Ranked variants of a minibinder against a nucleotidyltransferase domain protein

The target is a polymerase beta nucleotidyltransferase domain-containing protein from Pseudomonadota.

Target sequence: MIGLEAAAAQRIKADAPFGLSARAFALLCGVFSNYPAVDRAIVYGSRAKGNYRNGSDIDIALEGCSLTFDDLLRIETALDDLMLPWSIDLSLLSCIDNPALLDHIARVGKPLWVREEKDAGKSHL

Starting binder: PTVEEVFEMKKPEFLKALKLYKQGKYERAYQLFKEIMREAREKLEEVFPDNAEQKFRQFKRLVREWKLSNPEIKALFLRLHIVMERHKGQQ

Predicted structure:
Amino acid sequence: MIGLEAAAAQRIKADAPFGLSARAFALLCGVFSNYPAVDRAIVYGSRAKGNYRNGSDIDIALEGCSLTFDDLLRIETALDDLMLPWSIDLSLLSCIDNPALLDHIARVGKPLWVREEKDAGKSHL
Amino acid sequence: PTVEEVFEMKKPEFLKALKLYKQGKYERAYQLFKEIMREAREKLEEVFPDNAEQKFRQFKRLVREWKLSNPEIKALFLRLHIVMERHKGQQ
């Protein structure tokens, strides 16, 4: 029991220096987990580089082979409902065609949330 | 005015931004979109000074619902979204 919570907390702590509180991080992950088409949420920009200012937006690229623009719009609403003190700037990775931006994400992008490979637990609810 | 009335007043301006995009005036389309969002927020702050953030989130929800219910509008906003991502990545 404690091991599962500690492992999740360690994963978040070890790789989430984005200036997010543990509560904000958990809330974001909760939203992404509700959308099966999202496989990964990748932070990029100043938050990934560590040169952000207080109040900087959080740039997140969503990855998923069946992820649609409709999903993006619905996820944006869900994130707004969290009432976080920062703006979340969502992008669909598949919709980014700027080579410089893709290179930036590939070089400095850091996963904030990654979906588990197994869907077996989902059939249980 | 209600949030819905503010949204209806901004629809024609959003259509202008999308038209600029269709004409290849990507930078102007992007700047007009940003201005529309800023003006909508300022209007909602004026009308709902104690509840402006919640009202602006309702405004954004109406914009998203408009996109979801209108495939032509959604397609144009998707293209504008790609332009916006280019600007964000450069700044």

All structures here are predictions, and the effect of each swap is inferred from how a model rates the interface, not from measurement.

The first mutant, R86K, ranks lower than the starting binder, which serves as the template. Arg86, on the binder's fourth helix, forms a salt bridge with target Asp97 and rests against Asn98. With lysine there, the model cannot place the binder reliably. The charge is unchanged, so arginine's longer reach or its broad guanidinium group may be what matters.

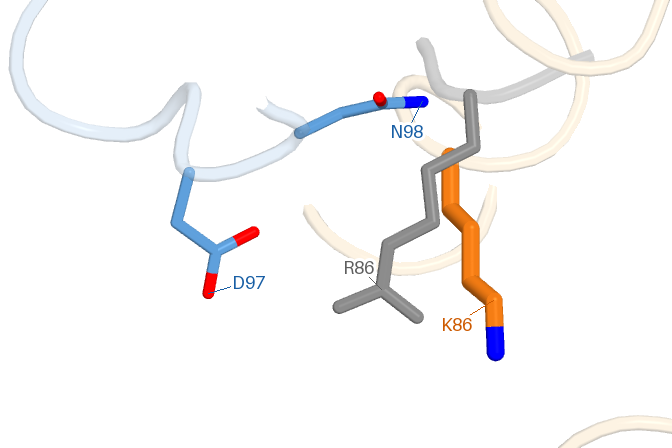
R86K beside target Asp97 and Asn98, with the old side chain in gray, the new one in orange and the target's residues in blue. Dashes in these pictures mark polar contacts in a single prediction; the description keeps to bonds found in a majority of the models.

R64A is predicted to be harmful and is not kept. From the binder's third helix, Arg64 lies across target Leu73 and Glu76, pairs with the charges of Glu76 and Asp80, and hydrogen bonds to Thr77. The alanine mutant yields no dependable complex, plausibly because a methyl group is too small to cover this stretch of target helix.

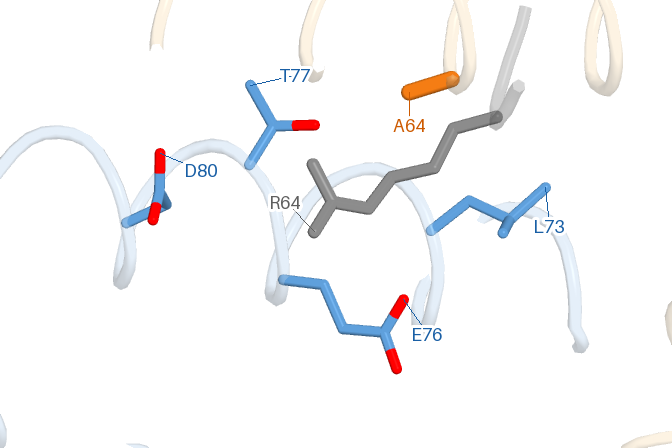
R64A with target Leu73, Glu76, Thr77 and Asp80.

With K60Y, predicted affinity falls, so the template keeps its lysine. Lys60, also on the third helix, makes a salt bridge to target Asp80. Tyrosine brings a bulky, neutral ring to an acidic site, which could explain the result, although the mutant's position on the target is too uncertain to show it.

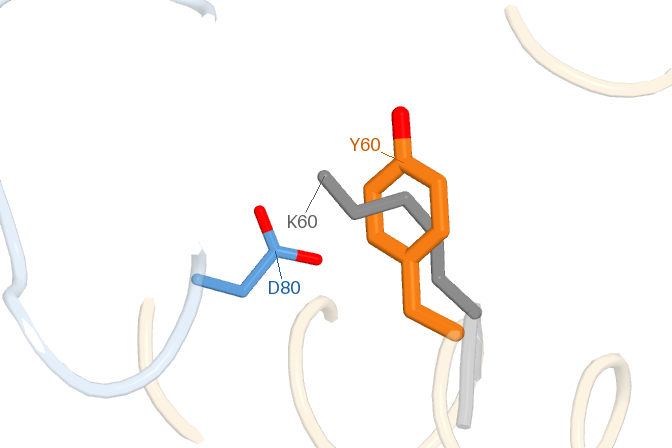
K60Y near target Asp80, with the mutant laid onto the template's pose.

The double mutant R64W, L68M is predicted to bind worse and is set aside. It replaces the arginine facing target Glu76 and Asp80, along with the leucine one turn further on that nestles against target Asp70, Leu73 and Arg74. No trustworthy arrangement of the two proteins emerges, and the loss cannot be assigned to either swap alone.

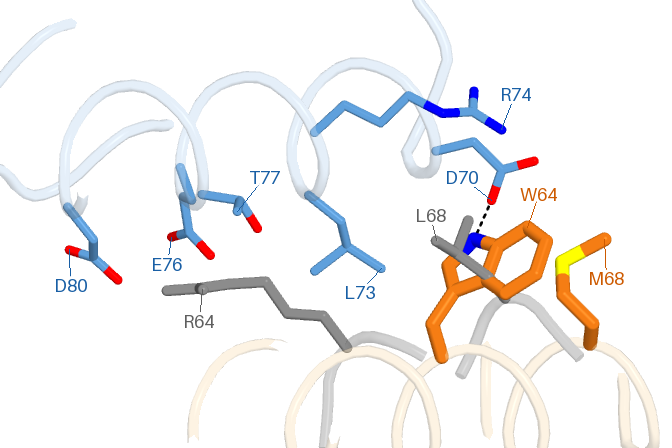
R64W and L68M with target Asp70, Leu73, Arg74, Glu76, Thr77 and Asp80.

D50E together with E85L ranks far higher, and this mutant becomes the template. Binder position 50 is in a loop and has no lasting contact with the target as either acid. Glu85, on the fourth helix, hydrogen bonds to target Tyr44 and Ser91 but sits close to the like charge of Asp89. Leu85 instead settles against target Ser91, Cys95 and Ile96, and its backbone hydrogen bonds to Asn98. Nearby, binder Lys88 gains contact with target Tyr44 and a salt bridge to Asp59, while binder Arg86 stops leaning on Asn98. Trading charge repulsion for nonpolar packing is the likely explanation, though the two swaps are not tested separately.

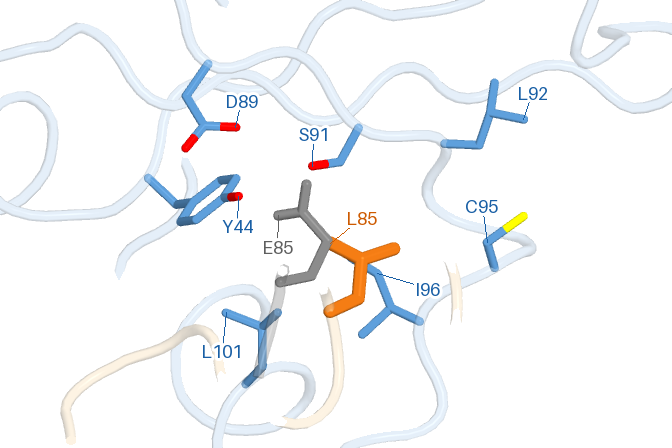
E85L among target Tyr44, Asp89, Ser91, Leu92, Cys95, Ile96 and Leu101.

M84R is expected to help and is carried forward. Met84, on the fourth helix, makes no consistent contact with the target. Arginine reaches a target strand, where it forms a salt bridge with Asp89 and a hydrogen bond to the backbone of Leu90. Binder His81 also picks up a hydrogen bond to the backbone of target Leu92. A long, positive side chain seems well matched to a carboxylate with accessible backbone beside it.

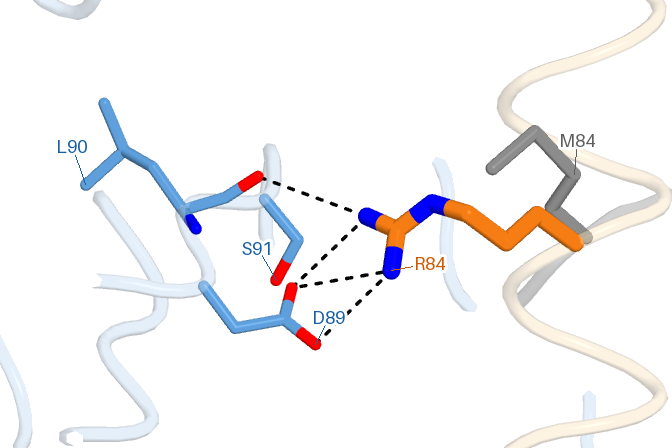
M84R next to target Asp89, Leu90 and Ser91.

R57A is predicted to be harmless but brings no gain, so the template stays as it is. On the third helix, Arg57 hydrogen bonds to the backbone of target Asp80 and Leu84 and lies against Asp80 and Met83. Alanine only grazes Asp80. The lost contacts look useful, and the structure does not explain why they count for so little.

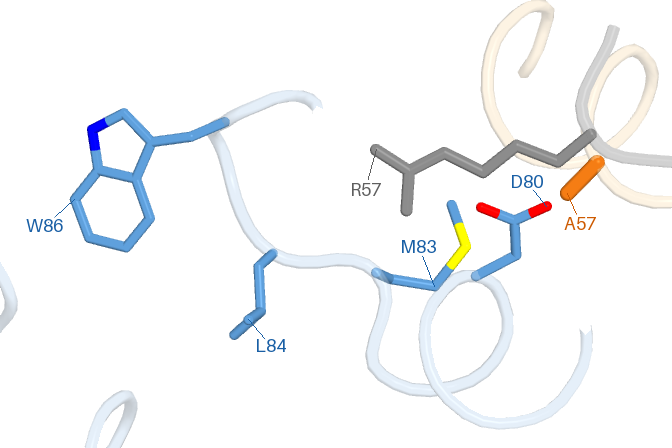
R57A with target Asp80, Met83, Leu84 and Trp86.

Predicted affinity rises with K67A, which joins the template. Lys67, on the third helix, rests on target Leu73, whereas alanine hardly reaches it. No new contact accounts for the gain. Alanine's preference for helices, or the removal of a charge from beside a nonpolar residue, may contribute.

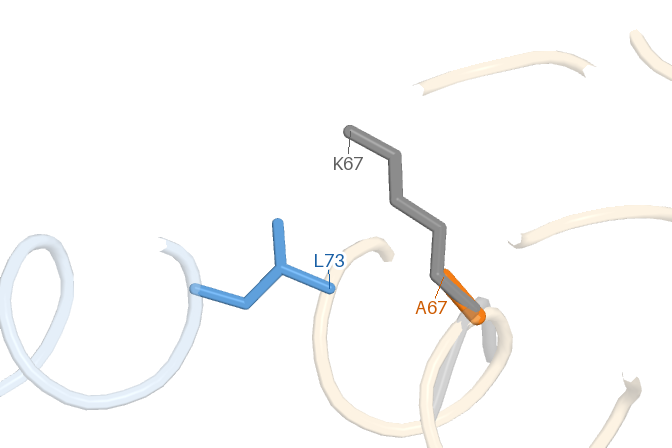
K67A beside target Leu73.

L78F leaves the ranking about where it is and is not adopted. Leu78, on the fourth helix, presses against target Phe69. Phenylalanine keeps that contact and extends to target Cys95. Either hydrophobic side chain appears adequate for this patch, with no evident reward for the extra surface.

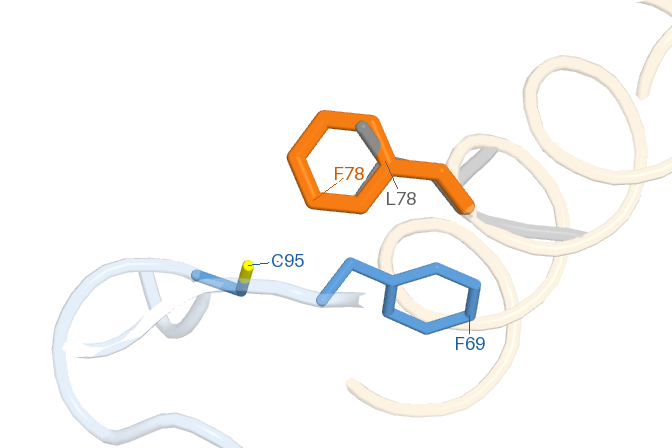
L78F with target Phe69 and Cys95.

The pair K60Y, R64H is expected to hurt, and neither swap is kept. Tyr60 gives up the salt bridge to target Asp80 and merely brushes Glu76. His64 still lies against target Leu73 and Glu76, with hydrogen bonds to Glu76, Thr77 and the Leu73 backbone, but it lacks arginine's salt bridges. Binder Gln54 also parts from target Met83, and binder Arg57 from the backbone of target Leu84. Removing both positive charges from this acidic patch is a plausible cause, but K60Y already ranks lower by itself on an earlier template, so histidine's share is unclear.

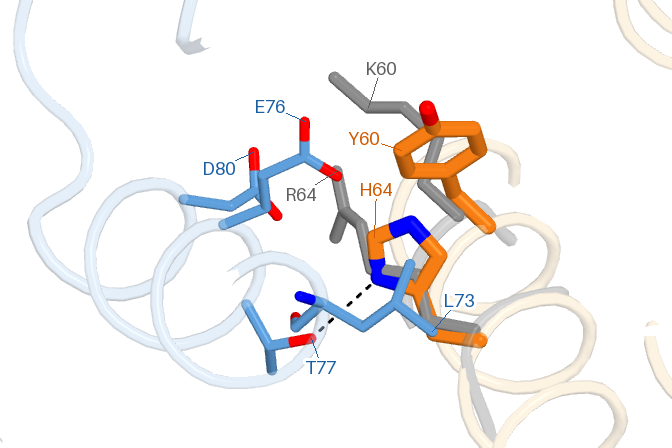
R64H and K60Y with target Leu73, Glu76, Thr77 and Asp80.

Combining F77L with L85Y makes little difference to predicted affinity, and the template is unchanged. Both positions are on the fourth helix, where Leu77 touches target Phe69 as Phe77 does. Tyr85 retains leucine's contacts with target Ser91, Ile96 and Asn98, leaves Cys95, reaches Leu101, and hydrogen bonds to Asp89 and the Leu90 backbone. Binder Arg84 loses its own bond to that backbone, while binder Gln90 gains contact with target Ala100. These gains and losses may roughly cancel.

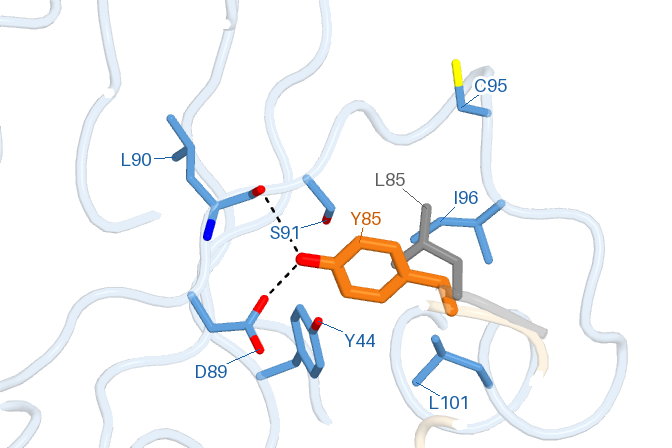
L85Y among target Tyr44, Asp89, Leu90, Ser91, Cys95, Ile96 and Leu101.

K60R ranks about level with the template, which retains Lys60. Arginine forms the same kind of salt bridge to target Asp80. Taken with the tyrosine mutants, this suggests that the position needs a positive charge and that either basic residue can supply it.

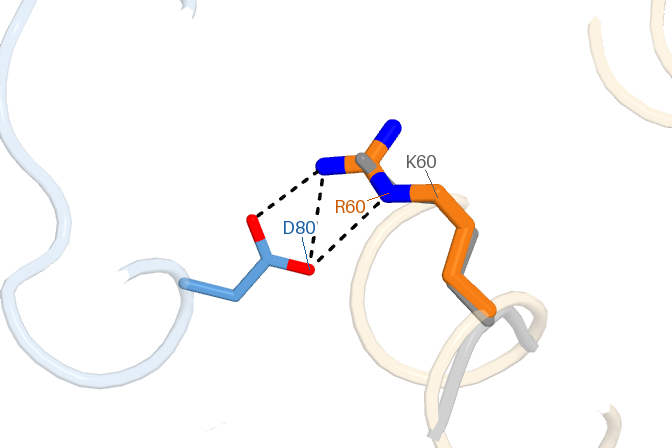
K60R facing target Asp80.

G89L is expected neither to help nor to hurt, and it is left out. Gly89, at the end of the binder's fourth helix, skims target Asn98, Ala100 and Leu101, and leucine finds no stable partner there. Its neighbors do add contacts: binder Arg86 with target Asp97, the backbone of binder Lys88 with target Asn98, and binder Gln90 with target Tyr44. The rearrangement brings no net predicted benefit.

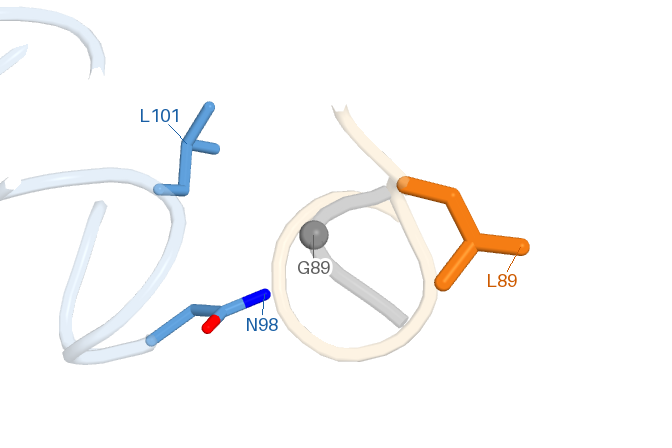
G89L near target Asn98 and Leu101.

A mutant carrying A67L and R86L ranks lower and is dropped. Leu67 restores packing against target Leu73. Leu86 keeps the hydrogen bond from its backbone to target Asn98 but cannot form the salt bridge to Asp97. Losing that bridge is a reasonable explanation, given the sensitivity seen with R86K, but a larger side chain at binder position 67 could also be a cost.

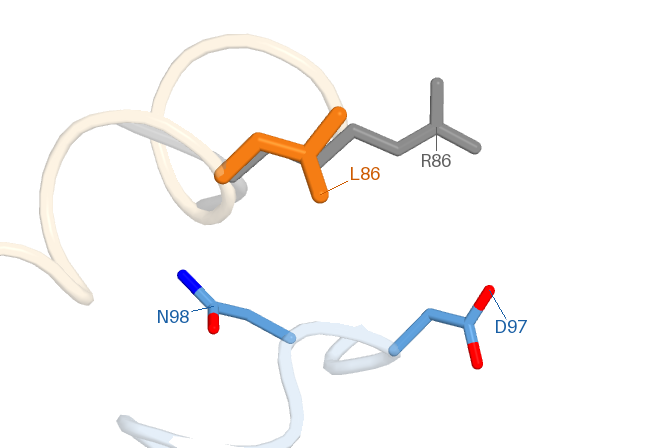
R86L with target Asp97 and Asn98.

R64F with K88W is predicted to bind about as well as the template and does not replace it. Phe64 still covers target Leu73 and Glu76, without arginine's salt bridges or its hydrogen bond to Thr77. Lys88 lies on target Tyr44 and pairs with Asp59 and Asp89, whereas Trp88 turns to target Ala100, Leu101 and His104. Packing may be enough at position 64, or the tryptophan may offset a loss there; this mutant cannot distinguish the two.

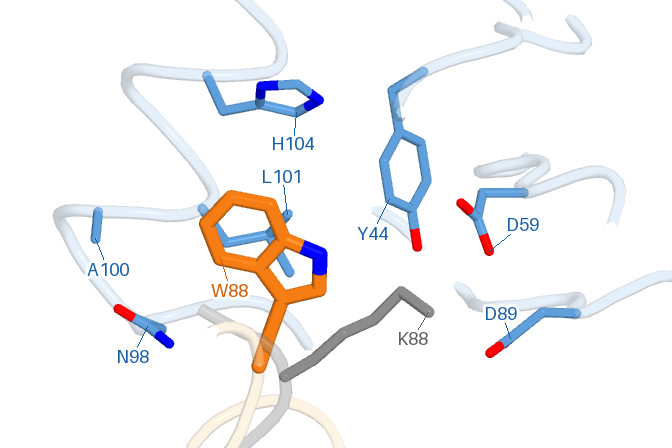
K88W with target Tyr44, Asp59, Asp89, Asn98, Ala100, Leu101 and His104.

L68W is predicted to be harmful, so Leu68 stays. Tryptophan meets the same target residues as leucine, namely Asp70, Leu73 and Arg74, and the contacts therefore do not explain the drop. The large, rigid ring may fit less comfortably between the binder's third helix and the target helix.

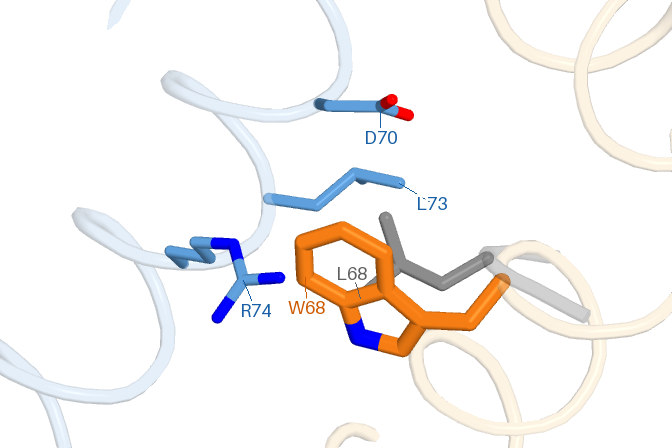
L68W against target Asp70, Leu73 and Arg74.

The best design overall carries D50E, K67A, M84R and E85L. It ranks far higher than the starting binder, and its interface is modelled with confidence.

Final binder: PTVEEVFEMKKPEFLKALKLYKQGKYERAYQLFKEIMREAREKLEEVFPENAEQKFRQFKRLVREWALSNPEIKALFLRLHIVRLRHKGQQ

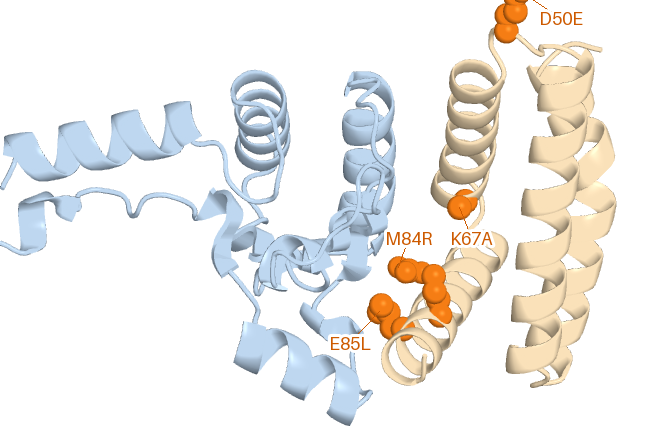
The whole final complex, with the target in pale blue, the binder in pale orange and the side chains that differ from the start as orange spheres.

The predictions favor a binder whose third and fourth helices bring positive charges to the target's acidic residues and nonpolar side chains to the patches between them. On the third helix, that means lysine or arginine at 60 for target Asp80, and a side chain at 64 that covers target Leu73 and Glu76. Arginine is the best-supported choice at 64, since phenylalanine holds level but is seen only alongside K88W. Alanine is preferred to lysine at 67 and leucine suits 68, while Arg57 appears dispensable.

On the fourth helix, the favored residues are arginine at 84 for target Asp89, arginine at 86 for target Asp97, and an uncharged, largely hydrophobic residue such as leucine at 85 for target Ser91, Cys95 and Ile96. Binder Lys74, Phe77, Leu78 and His81 surround target Phe69, and leucine or phenylalanine seems acceptable at 77 and 78.

The predictions argue against tyrosine at 60, alanine at 64, tryptophan at 68 and even the conservative lysine at 86. On the less direct evidence of paired swaps, they also disfavor an acid at 85, where it would sit next to target Asp89.